Target, a molybdopterin biosynthesis protein from Mycobacteriaceae (possibly one domain of it): MVADGNPVGEALHDAVNAGVDVIITSGGTGISPTDTTPEHTVAVLDYVIPGLADAIRRSGLPKVPTSVLSRGVCGVAGRTLIINLPGSPGGVRDGLGVLADVLDHALEQIAGGDHPR

Starting nanobody: QVQLQESGGGLVQAGGSLRLSCAASGTISISYRLGWYRQAPGKEREFVAAINYYGRAKYADSVKGRFTISRDNAKNTVYLQMNSLKPEDTAVYYCAVLRPLEGGSYEVLYWGQGTQVTVSS

Modelled complex:
Amino acid sequence: MVADGNPVGEALHDAVNAGVDVIITSGGTGISPTDTTPEHTVAVLDYVIPGLADAIRRSGLPKVPTSVLSRGVCGVAGRTLIINLPGSPGGVRDGLGVLADVLDHALEQIAGGDHPR
Amino acid sequence: QVQLQESGGGLVQAGGSLRLSCAASGTISISYRLGWYRQAPGKEREFVAAINYYGRAKYADSVKGRFTISRDNAKNTVYLQMNSLKPEDTAVYYCAVLRPLEGGSYEVLYWGQGTQVTVSS
């Protein structure tokens, strides 16, 4: 844990400046005091996509009822889509399944809304 | 509790430059932005610029290319470099702490006291 900038937040910021299309994080999204990935993600985002984050956390239901405790966020920074996934392998798999259904469309919207291609 | 103190305002000729500073005391969430608003006589307070913790900035169209926002996280200070000033930039400039909202707009959590900028022709 770095006092003057979190490594997650710095990595997100650097990747956004590099112009990558998608950043996916895993872990740090629970309710523990050390789970700070959502706060560092919001620090970088221009805006959030609440429905996507909700879909990801709900993708564990009903088999993983604790999935609703995830504080993960999704959003856009510049031309980059950023997705917080939970730390568990099952949560990652389920979240990637949700993302797969919308990814191409989301990237097209961001490209049209950010800069002409 | 956060307190914001602006400095650097004054009187300047059109075409000139000023640099505003705003020192923040207290703890500010890394997810909040620091920013500047201004209020000209007889007008509503309007957004000027905001900057996130990692340095990405957003500007009002009326100031793009002329104003630059920056921050020094070690000093908990935000700056506004104002170049090519015009009489229409005359206003009280307010420092602000901003919480981002879902749609990309901001909620202002704390306001500074304001500093007068006057641009004479």
């Amino acid at each position: 844990m770095v006092a003057d900038g979190n490594p997650v937040g710095e990595a997100l910021h650097d990747a956004v400046n590099a112009g990558v299309d998608v950043i996916i994080t895993s872990g740090g999204t629970g309710i523990s005091p050390t789970d700070t990935t959502p706060e560092h993600t919001v620090a970088v985002l221009d805006y959030v996509i609440p429905g996507l984050a909700d879909a990801i956390r709900r993708s564990g239901l009903p088999k993983v009822p604790t999935s609703v405790l995830s504080r993960g966020v999704c959003g856009v920074a510049g031309r980059t889509l950023i997705i917080n996934l939970p730390g568990s392998p099952g949560g990652v798999r389920d979240g990637l399944g949700v993302l797969a259904d919308v990814l191409d469309h989301a990237l097209e919207q961001i490209a049209g809304g950010d800069h002409p291609r | 509790q956060v307190q914001l103190q602006e400095s650097g305002g004054g009187l300047v000729q059109a075409g000139g430059s000023l640099r505003l500073s705003c020192a923040a005391s207290g703890t500010i969430s890394i997810s909040y932005r620091l920013g500047w608003y201004r209020q000209a006589p007889g007008k509503e307070r309007e957004f000027v610029a905001a900057i996130n913790y990692y340095g990405r900035a957003k500007y009002a169209d009326s100031v793009k290319g002329r104003f630059t926002i920056s921050r020094d996280n070690a000093k908990n200070t935000v700056y506004l470099q104002m170049n090519s000033l015009k009489p229409e930039d005359t206003a009280v400039y307010y420092c602000a702490v901003l919480r981002p909202l879902e749609g990309g707009s901001y909620e202002v959590l704390y306001w500074g006291q304001g500093t007068q900028v006057t641009v004479s022709s």

The site on the target includes helical residues from Gly9 to Asn17 and from Glu39 to Val44, which lead through Leu45 into a short strand, Asp46 to Val48. The nanobody meets it with all three binding loops, CDR1, CDR2 and CDR3. Numbering runs sequentially along each chain and follows no antibody scheme.

All structures and binding changes here are computed predictions, and none has been confirmed by measurement. Each mutant is compared with the parent sequence, the best design up to that point, and mutations are always in the nanobody.

## Tyr54 to Gly

Changing Tyr54 to Gly in CDR2 makes the modelled interface deteriorate sharply. The tyrosine lies against the target's Gly9, Glu10, His13, Ala43 and Val44, and hydrogen bonds to the backbone of its Asn6. With glycine, the nanobody can no longer be placed reliably, which suggests that the ring anchors it between the helices. Tyr54 stays.

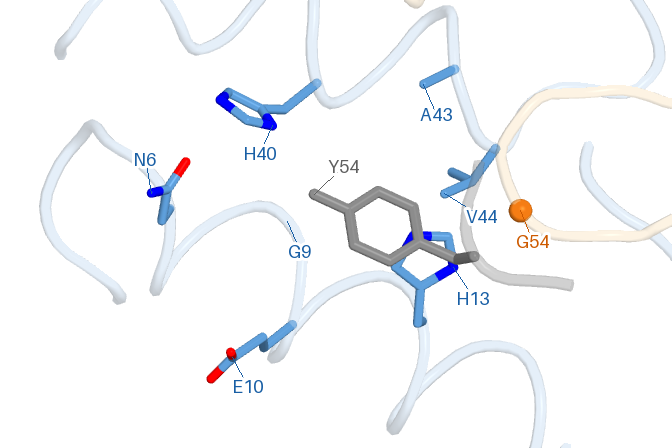
Tyr54 to Gly near the target's His13, Ala43 and Val44, with the old side chain gray, the new one orange and target residues blue. Dashes in these pictures mark polar contacts in a single prediction; some don't hold up in repeat predictions, and the text doesn't count them.

## Pro100 to Ile

With Pro100 to Ile in CDR3, the modelled interface improves. Proline only grazes the target's Val42, whereas isoleucine rests against both Val42 and Leu45. A branched hydrocarbon suits these nonpolar neighbours and probably buries more of their surface. Ile100 joins the parent sequence.

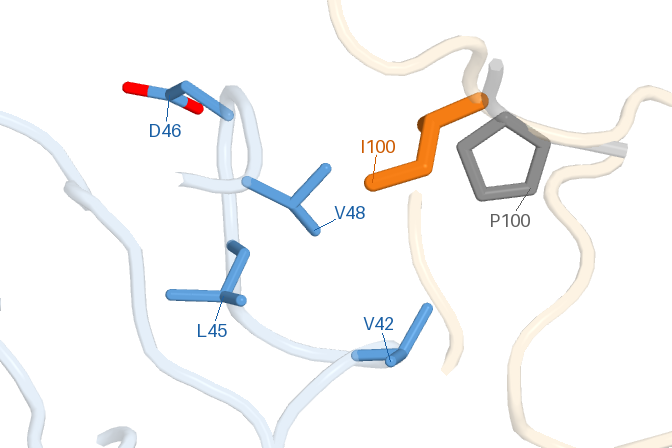
Pro100 to Ile beside the target's Val42 and Leu45.

## Ser31 to Arg

Ser31 to Arg, in CDR1, leaves the modelled interface essentially unchanged. Arginine keeps serine's contact with the target's Val42 and adds a salt bridge to Glu39. The bridge may gain only about as much as it costs to draw the charges out of water and restrain a flexible side chain. The parent keeps Ser31.

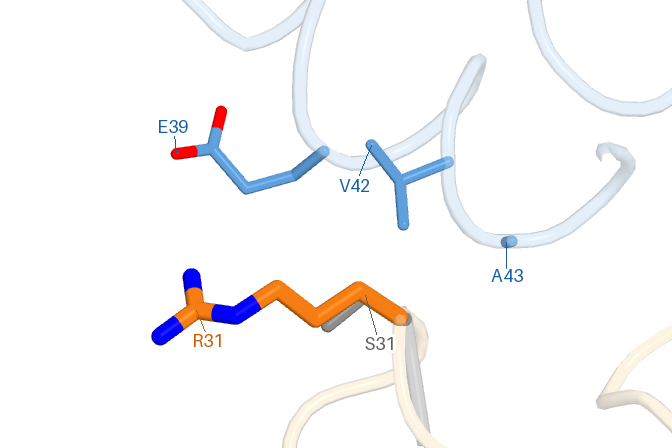
Ser31 to Arg with the target's Glu39 and Val42.

## Ile100 to Ala

The modelled interface deteriorates when Ile100 is changed to Ala. Isoleucine's contacts with the target's Val42 and Leu45 give way to a faint brush with Asp46, and the nanobody's Arg33 no longer leans on target Ala43. A methyl group seems too short to reach the nonpolar patch, so Ile100 remains.

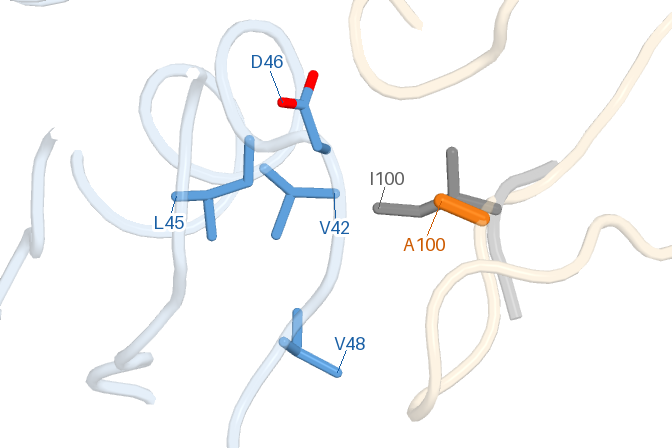
Ile100 to Ala facing the target's Val42, Leu45 and Asp46.

## Arg56 to His

Arg56 to His in CDR2 causes a large deterioration in the modelled interface. Arginine forms a salt bridge with the target's Asp46 and a hydrogen bond to the backbone of Val44. Histidine, shorter and mostly uncharged, finds no lasting partner, probably lacking both the reach and the charge. A new contact between the nanobody's Ser31 and target Glu39 does not compensate, and the mutation is dropped.

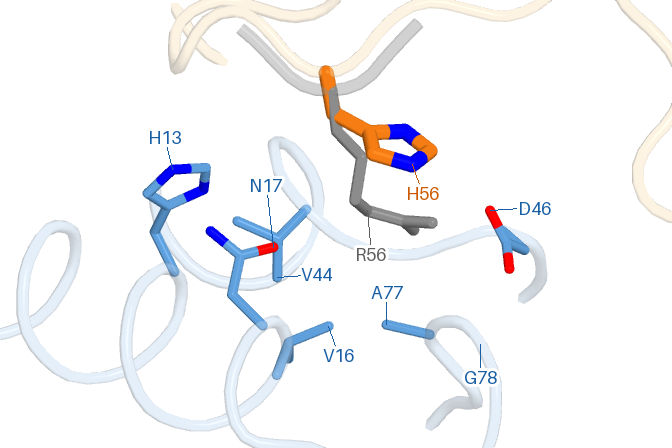
Arg56 to His near the target's Val44 and Asp46.

## Tyr53 to Ser

After Tyr53 to Ser in CDR2, the modelled interface holds steady. The tyrosine touches Asp4 in a target loop, while serine makes no persistent contact. That contact appears to be worth little, so two adjacent tyrosines can differ greatly in importance. With nothing gained, the parent sequence stands.

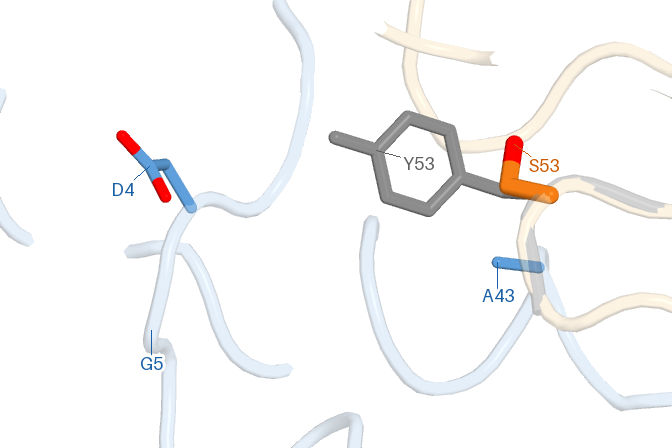
Tyr53 to Ser next to the target's Asp4.

## Ser31 to Pro and Asn52 to Asp

Combining Ser31 to Pro with Asn52 to Asp makes the modelled interface deteriorate severely. In the parent, Ser31 touches the target's Val42 and Asn52 hydrogen bonds to the backbone of Ala43, but the mutant has no dependable docked position. Proline could distort CDR1, and aspartate lacks asparagine's hydrogen bond donor. Either or both may be responsible, and neither is kept.

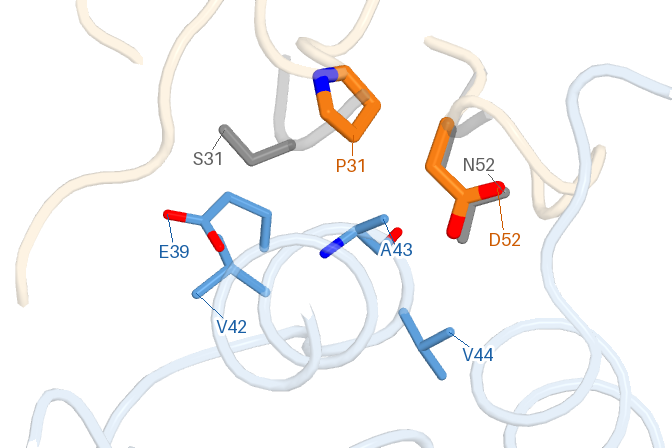
Ser31 to Pro and Asn52 to Asp near the target's Val42 and Ala43, with the mutant laid onto the parent's pose.

## Arg33 to His and Gly103 to Ile

Pairing Arg33 to His in CDR1 with Gly103 to Ile in CDR3 improves the modelled interface. Arginine hydrogen bonds to the target backbone at Val42, Ala43 and Leu45, and histidine retains only the Leu45 bond. Gly103 skims the target's Tyr47, while Ile103 has no stable contact.

Neither local change explains the gain. However, the nanobody's Ile100 now also reaches target Asp46, Tyr47 and Val48, so CDR3 may sit more snugly along the strand. The credit cannot be divided, and both mutations enter the parent sequence.

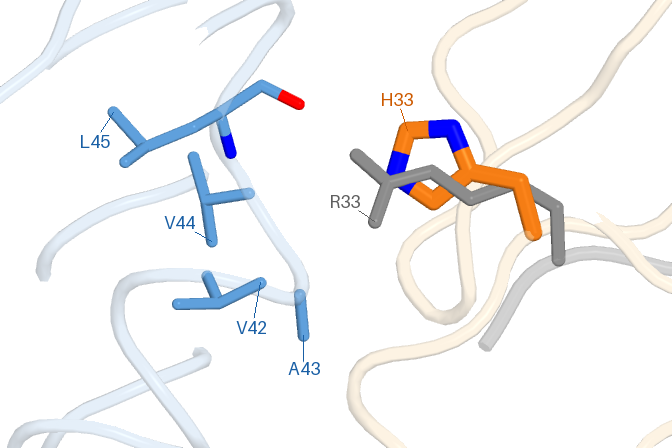
Arg33 to His alongside target residues Val42 to Leu45.

## Tyr54 to Leu and Gly104 to Tyr

Tyr54 to Leu together with Gly104 to Tyr brings a steep deterioration in the modelled interface. In this parent, Tyr54 still sits between the helices and hydrogen bonds to the target's His40, while Gly104 in CDR3 just grazes Asp46 and Tyr47. The mutant cannot be positioned with confidence. Leucine lacks tyrosine's flat ring and hydroxyl, a plausible cause, though added bulk at 104 could contribute. Both are discarded.

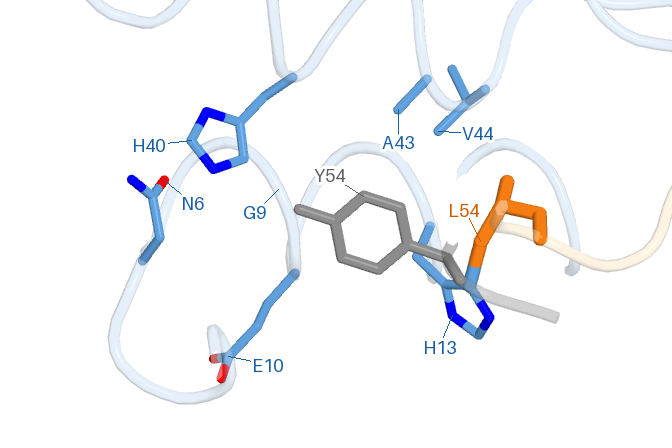
Tyr54 to Leu among the target's His13, His40 and Val44.

## Ser31 to Arg and Arg56 to Gly

When Ser31 to Arg accompanies Arg56 to Gly, the modelled interface deteriorates. Arg31 touches the target's Val42 but loses serine's contact with Glu39, forming no salt bridge this time. Gly56 only skims target His13, giving up arginine's bonds to Asp46 and Val44 and its contacts with Val16 and Ala77. Since Ser31 to Arg was neutral in an earlier parent, losing Arg56 is the likelier cause. The parent is unchanged.

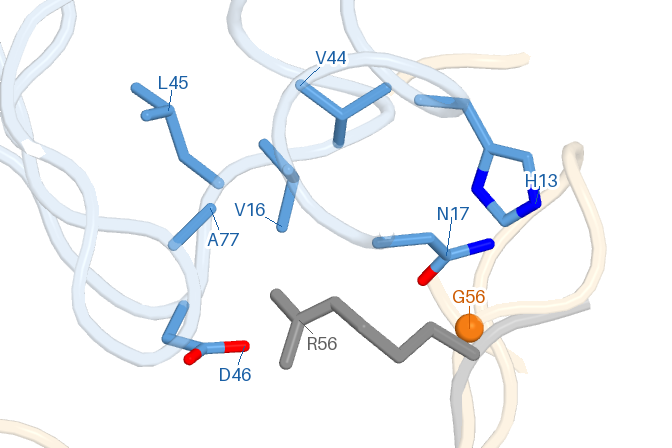
Arg56 to Gly with the target's His13, Val16, Val44 and Asp46.

## Tyr53 to Leu and Tyr54 to Gly

The modelled interface deteriorates heavily with Tyr53 to Leu plus Tyr54 to Gly. The parent's rings touch the target's Asp4 and its helices, respectively, and without them no reliable binding arrangement emerges. Gly54 alone had a similar effect earlier, so it probably suffices to explain this result. Both tyrosines stay.

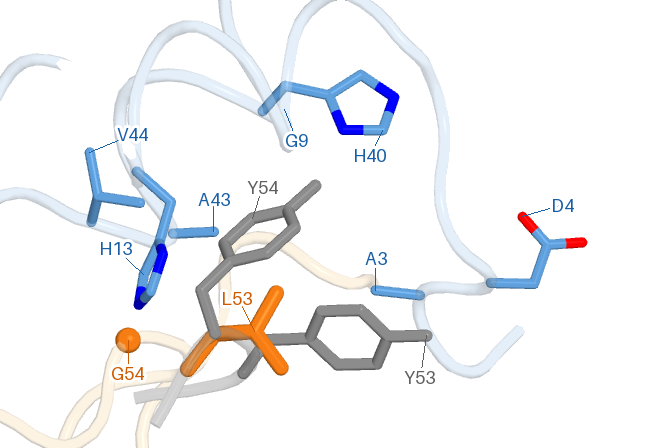
Tyr53 to Leu and Tyr54 to Gly near the target's Asp4, His13 and Val44.

## Gly104 to Asp

Gly104 to Asp improves the modelled interface. Where glycine hardly meets the target, aspartate lies against Tyr47. It also brings a negative charge close to the target's Asp46, which would normally be unfavorable. The added contact or a stiffer CDR3 may outweigh the repulsion, but the contacts do not fully explain the gain. Asp104 is carried into the parent sequence.

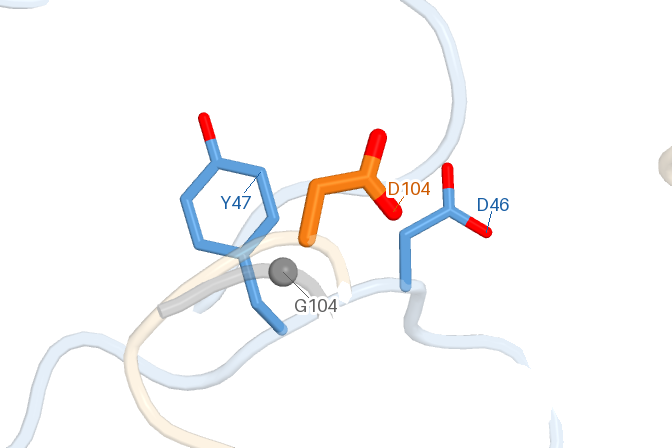
Gly104 to Asp beside the target's Asp46 and Tyr47.

## Ile30 to Val and His33 to Arg

Ile30 to Val and His33 to Arg, both in CDR1, make no appreciable difference to the modelled interface. Valine keeps isoleucine's contact with the target's His40 and adds Glu39. Arginine hydrogen bonds to the backbone of target Ala43 and Leu45, as histidine does in this parent, and also to Val42. The nanobody's Arg56 meanwhile loses touch with target Ala77. Either donor seems workable at 33, although the paired changes could offset each other. Ile30 and His33 remain.

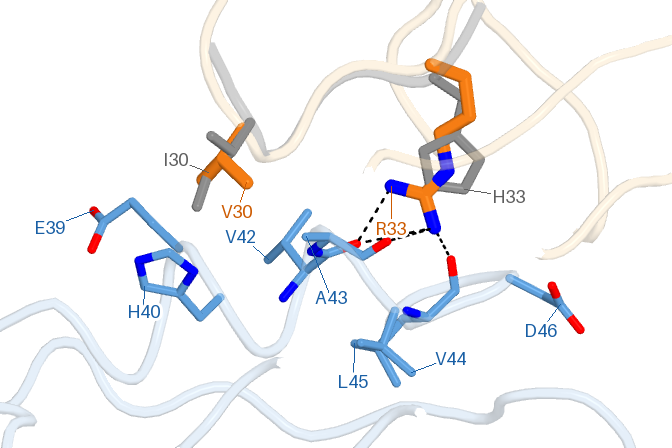
Ile30 to Val and His33 to Arg along target residues Glu39, His40 and Val42 to Leu45.

## Tyr54 to Ser and Leu101 to Gly

With Tyr54 to Ser and Leu101 to Gly, the modelled interface deteriorates greatly. Serine touches the target's Val44 and makes a backbone hydrogen bond with Ala43, but loses Gly9, Glu10, His13 and His40. The nanobody shifts, bringing its Asn52 against target Val44 and costing Arg56 its hydrogen bond there.

In CDR3, Gly101 preserves leucine's backbone bond to target Val48, which needs no side chain. That points to the missing tyrosine as the main cause, without clearing Gly101. Neither mutation is retained.

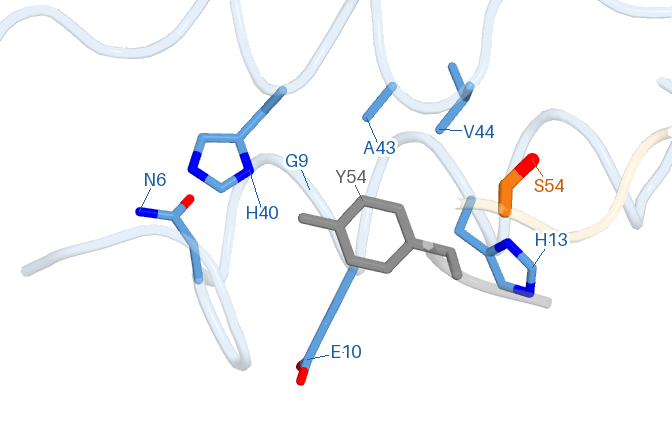
Tyr54 to Ser near the target's His13, His40, Ala43 and Val44.

## Ile100 to Pro

Changing Ile100 to Pro, its starting residue, makes the modelled interface deteriorate. Isoleucine spans the target's Val42 and Leu45 through Val48, whereas proline reaches only Val42. The nanobody's His33 also trades its bond to the backbone of target Leu45 for one to Val42. Like alanine, proline appears too compact to cover this patch, and Ile100 is kept.

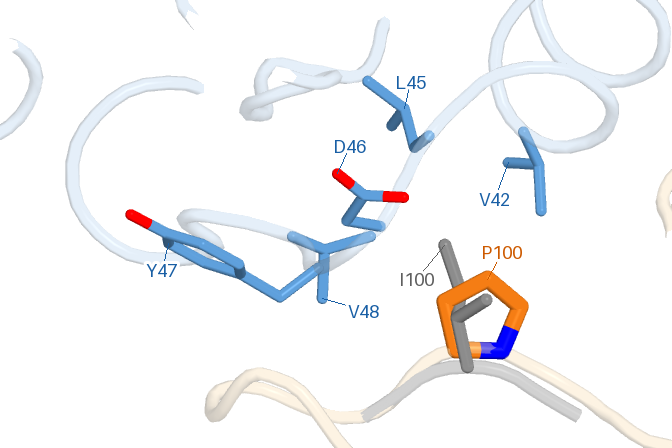
Ile100 to Pro against the target's Val42 and Leu45 to Val48.

## Ser31 to Ala

The modelled interface is about the same after Ser31 to Ala. Both residues touch the target's Val42, suggesting that the serine hydroxyl contributes little. The parent sequence retains Ser31.

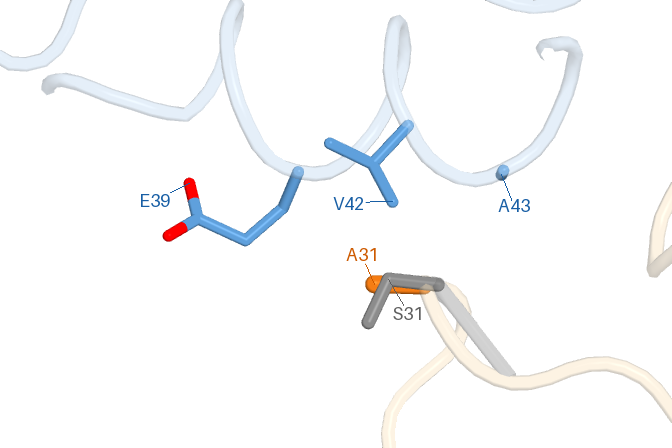
Ser31 to Ala next to the target's Val42.

## Arg56 to Leu

Arg56 to Leu leads the modelled interface to deteriorate. Leucine settles against the target's His13 but cannot replace the salt bridge to Asp46 or the hydrogen bond to Val44. Contacts with Val16 and Ala77 go too, as does the bond from the nanobody's Tyr54 backbone to His13. Nonpolar bulk seems a poor substitute for a long, charged donor, so Arg56 stays.

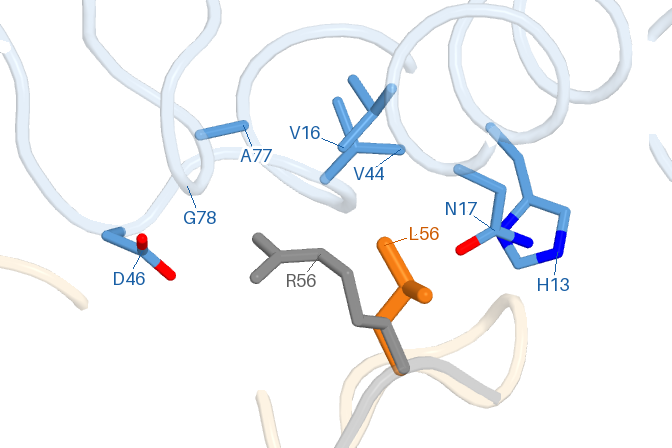
Arg56 to Leu with the target's His13, Val44 and Asp46.

## What this target wants

The best design overall: QVQLQESGGGLVQAGGSLRLSCAASGTISISYHLGWYRQAPGKEREFVAAINYYGRAKYADSVKGRFTISRDNAKNTVYLQMNSLKPEDTAVYYCAVLRILEIDSYEVLYWGQGTQVTVSS

It carries Arg33 to His, Pro100 to Ile, Gly103 to Ile and Gly104 to Asp. Its modelled interface is greatly improved over the start and is predicted with confidence.

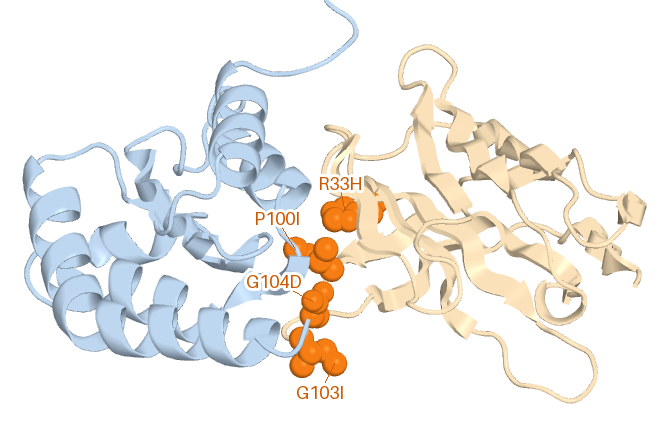
The final complex, with the target pale blue, the nanobody pale orange and side chains that differ from the start as orange spheres.

The predictions favor a nanobody built around positions 54, 56 and 100. Tyrosine at 54 fits between the target's helices and can hydrogen bond to His40. Arginine at 56 reaches the target's Asp46, which also pairs with the nanobody's Lys58. At 100, the branched, nonpolar isoleucine covers target Val42, Leu45 and the adjoining strand.

In support, a hydrogen bond donor at 33 meets the target backbone, and the backbone of 101 pairs with target Val48. Aspartate at 104 is favored despite the nearby like charge, while Ile103 was never tested alone. Position 31 tolerates Ser, Ala or Arg, and 53 tolerates Ser.

The predictions argue against giving up the ring at 54, removing the long, positive side chain at 56, shrinking 100, or combining Pro31 with Asp52.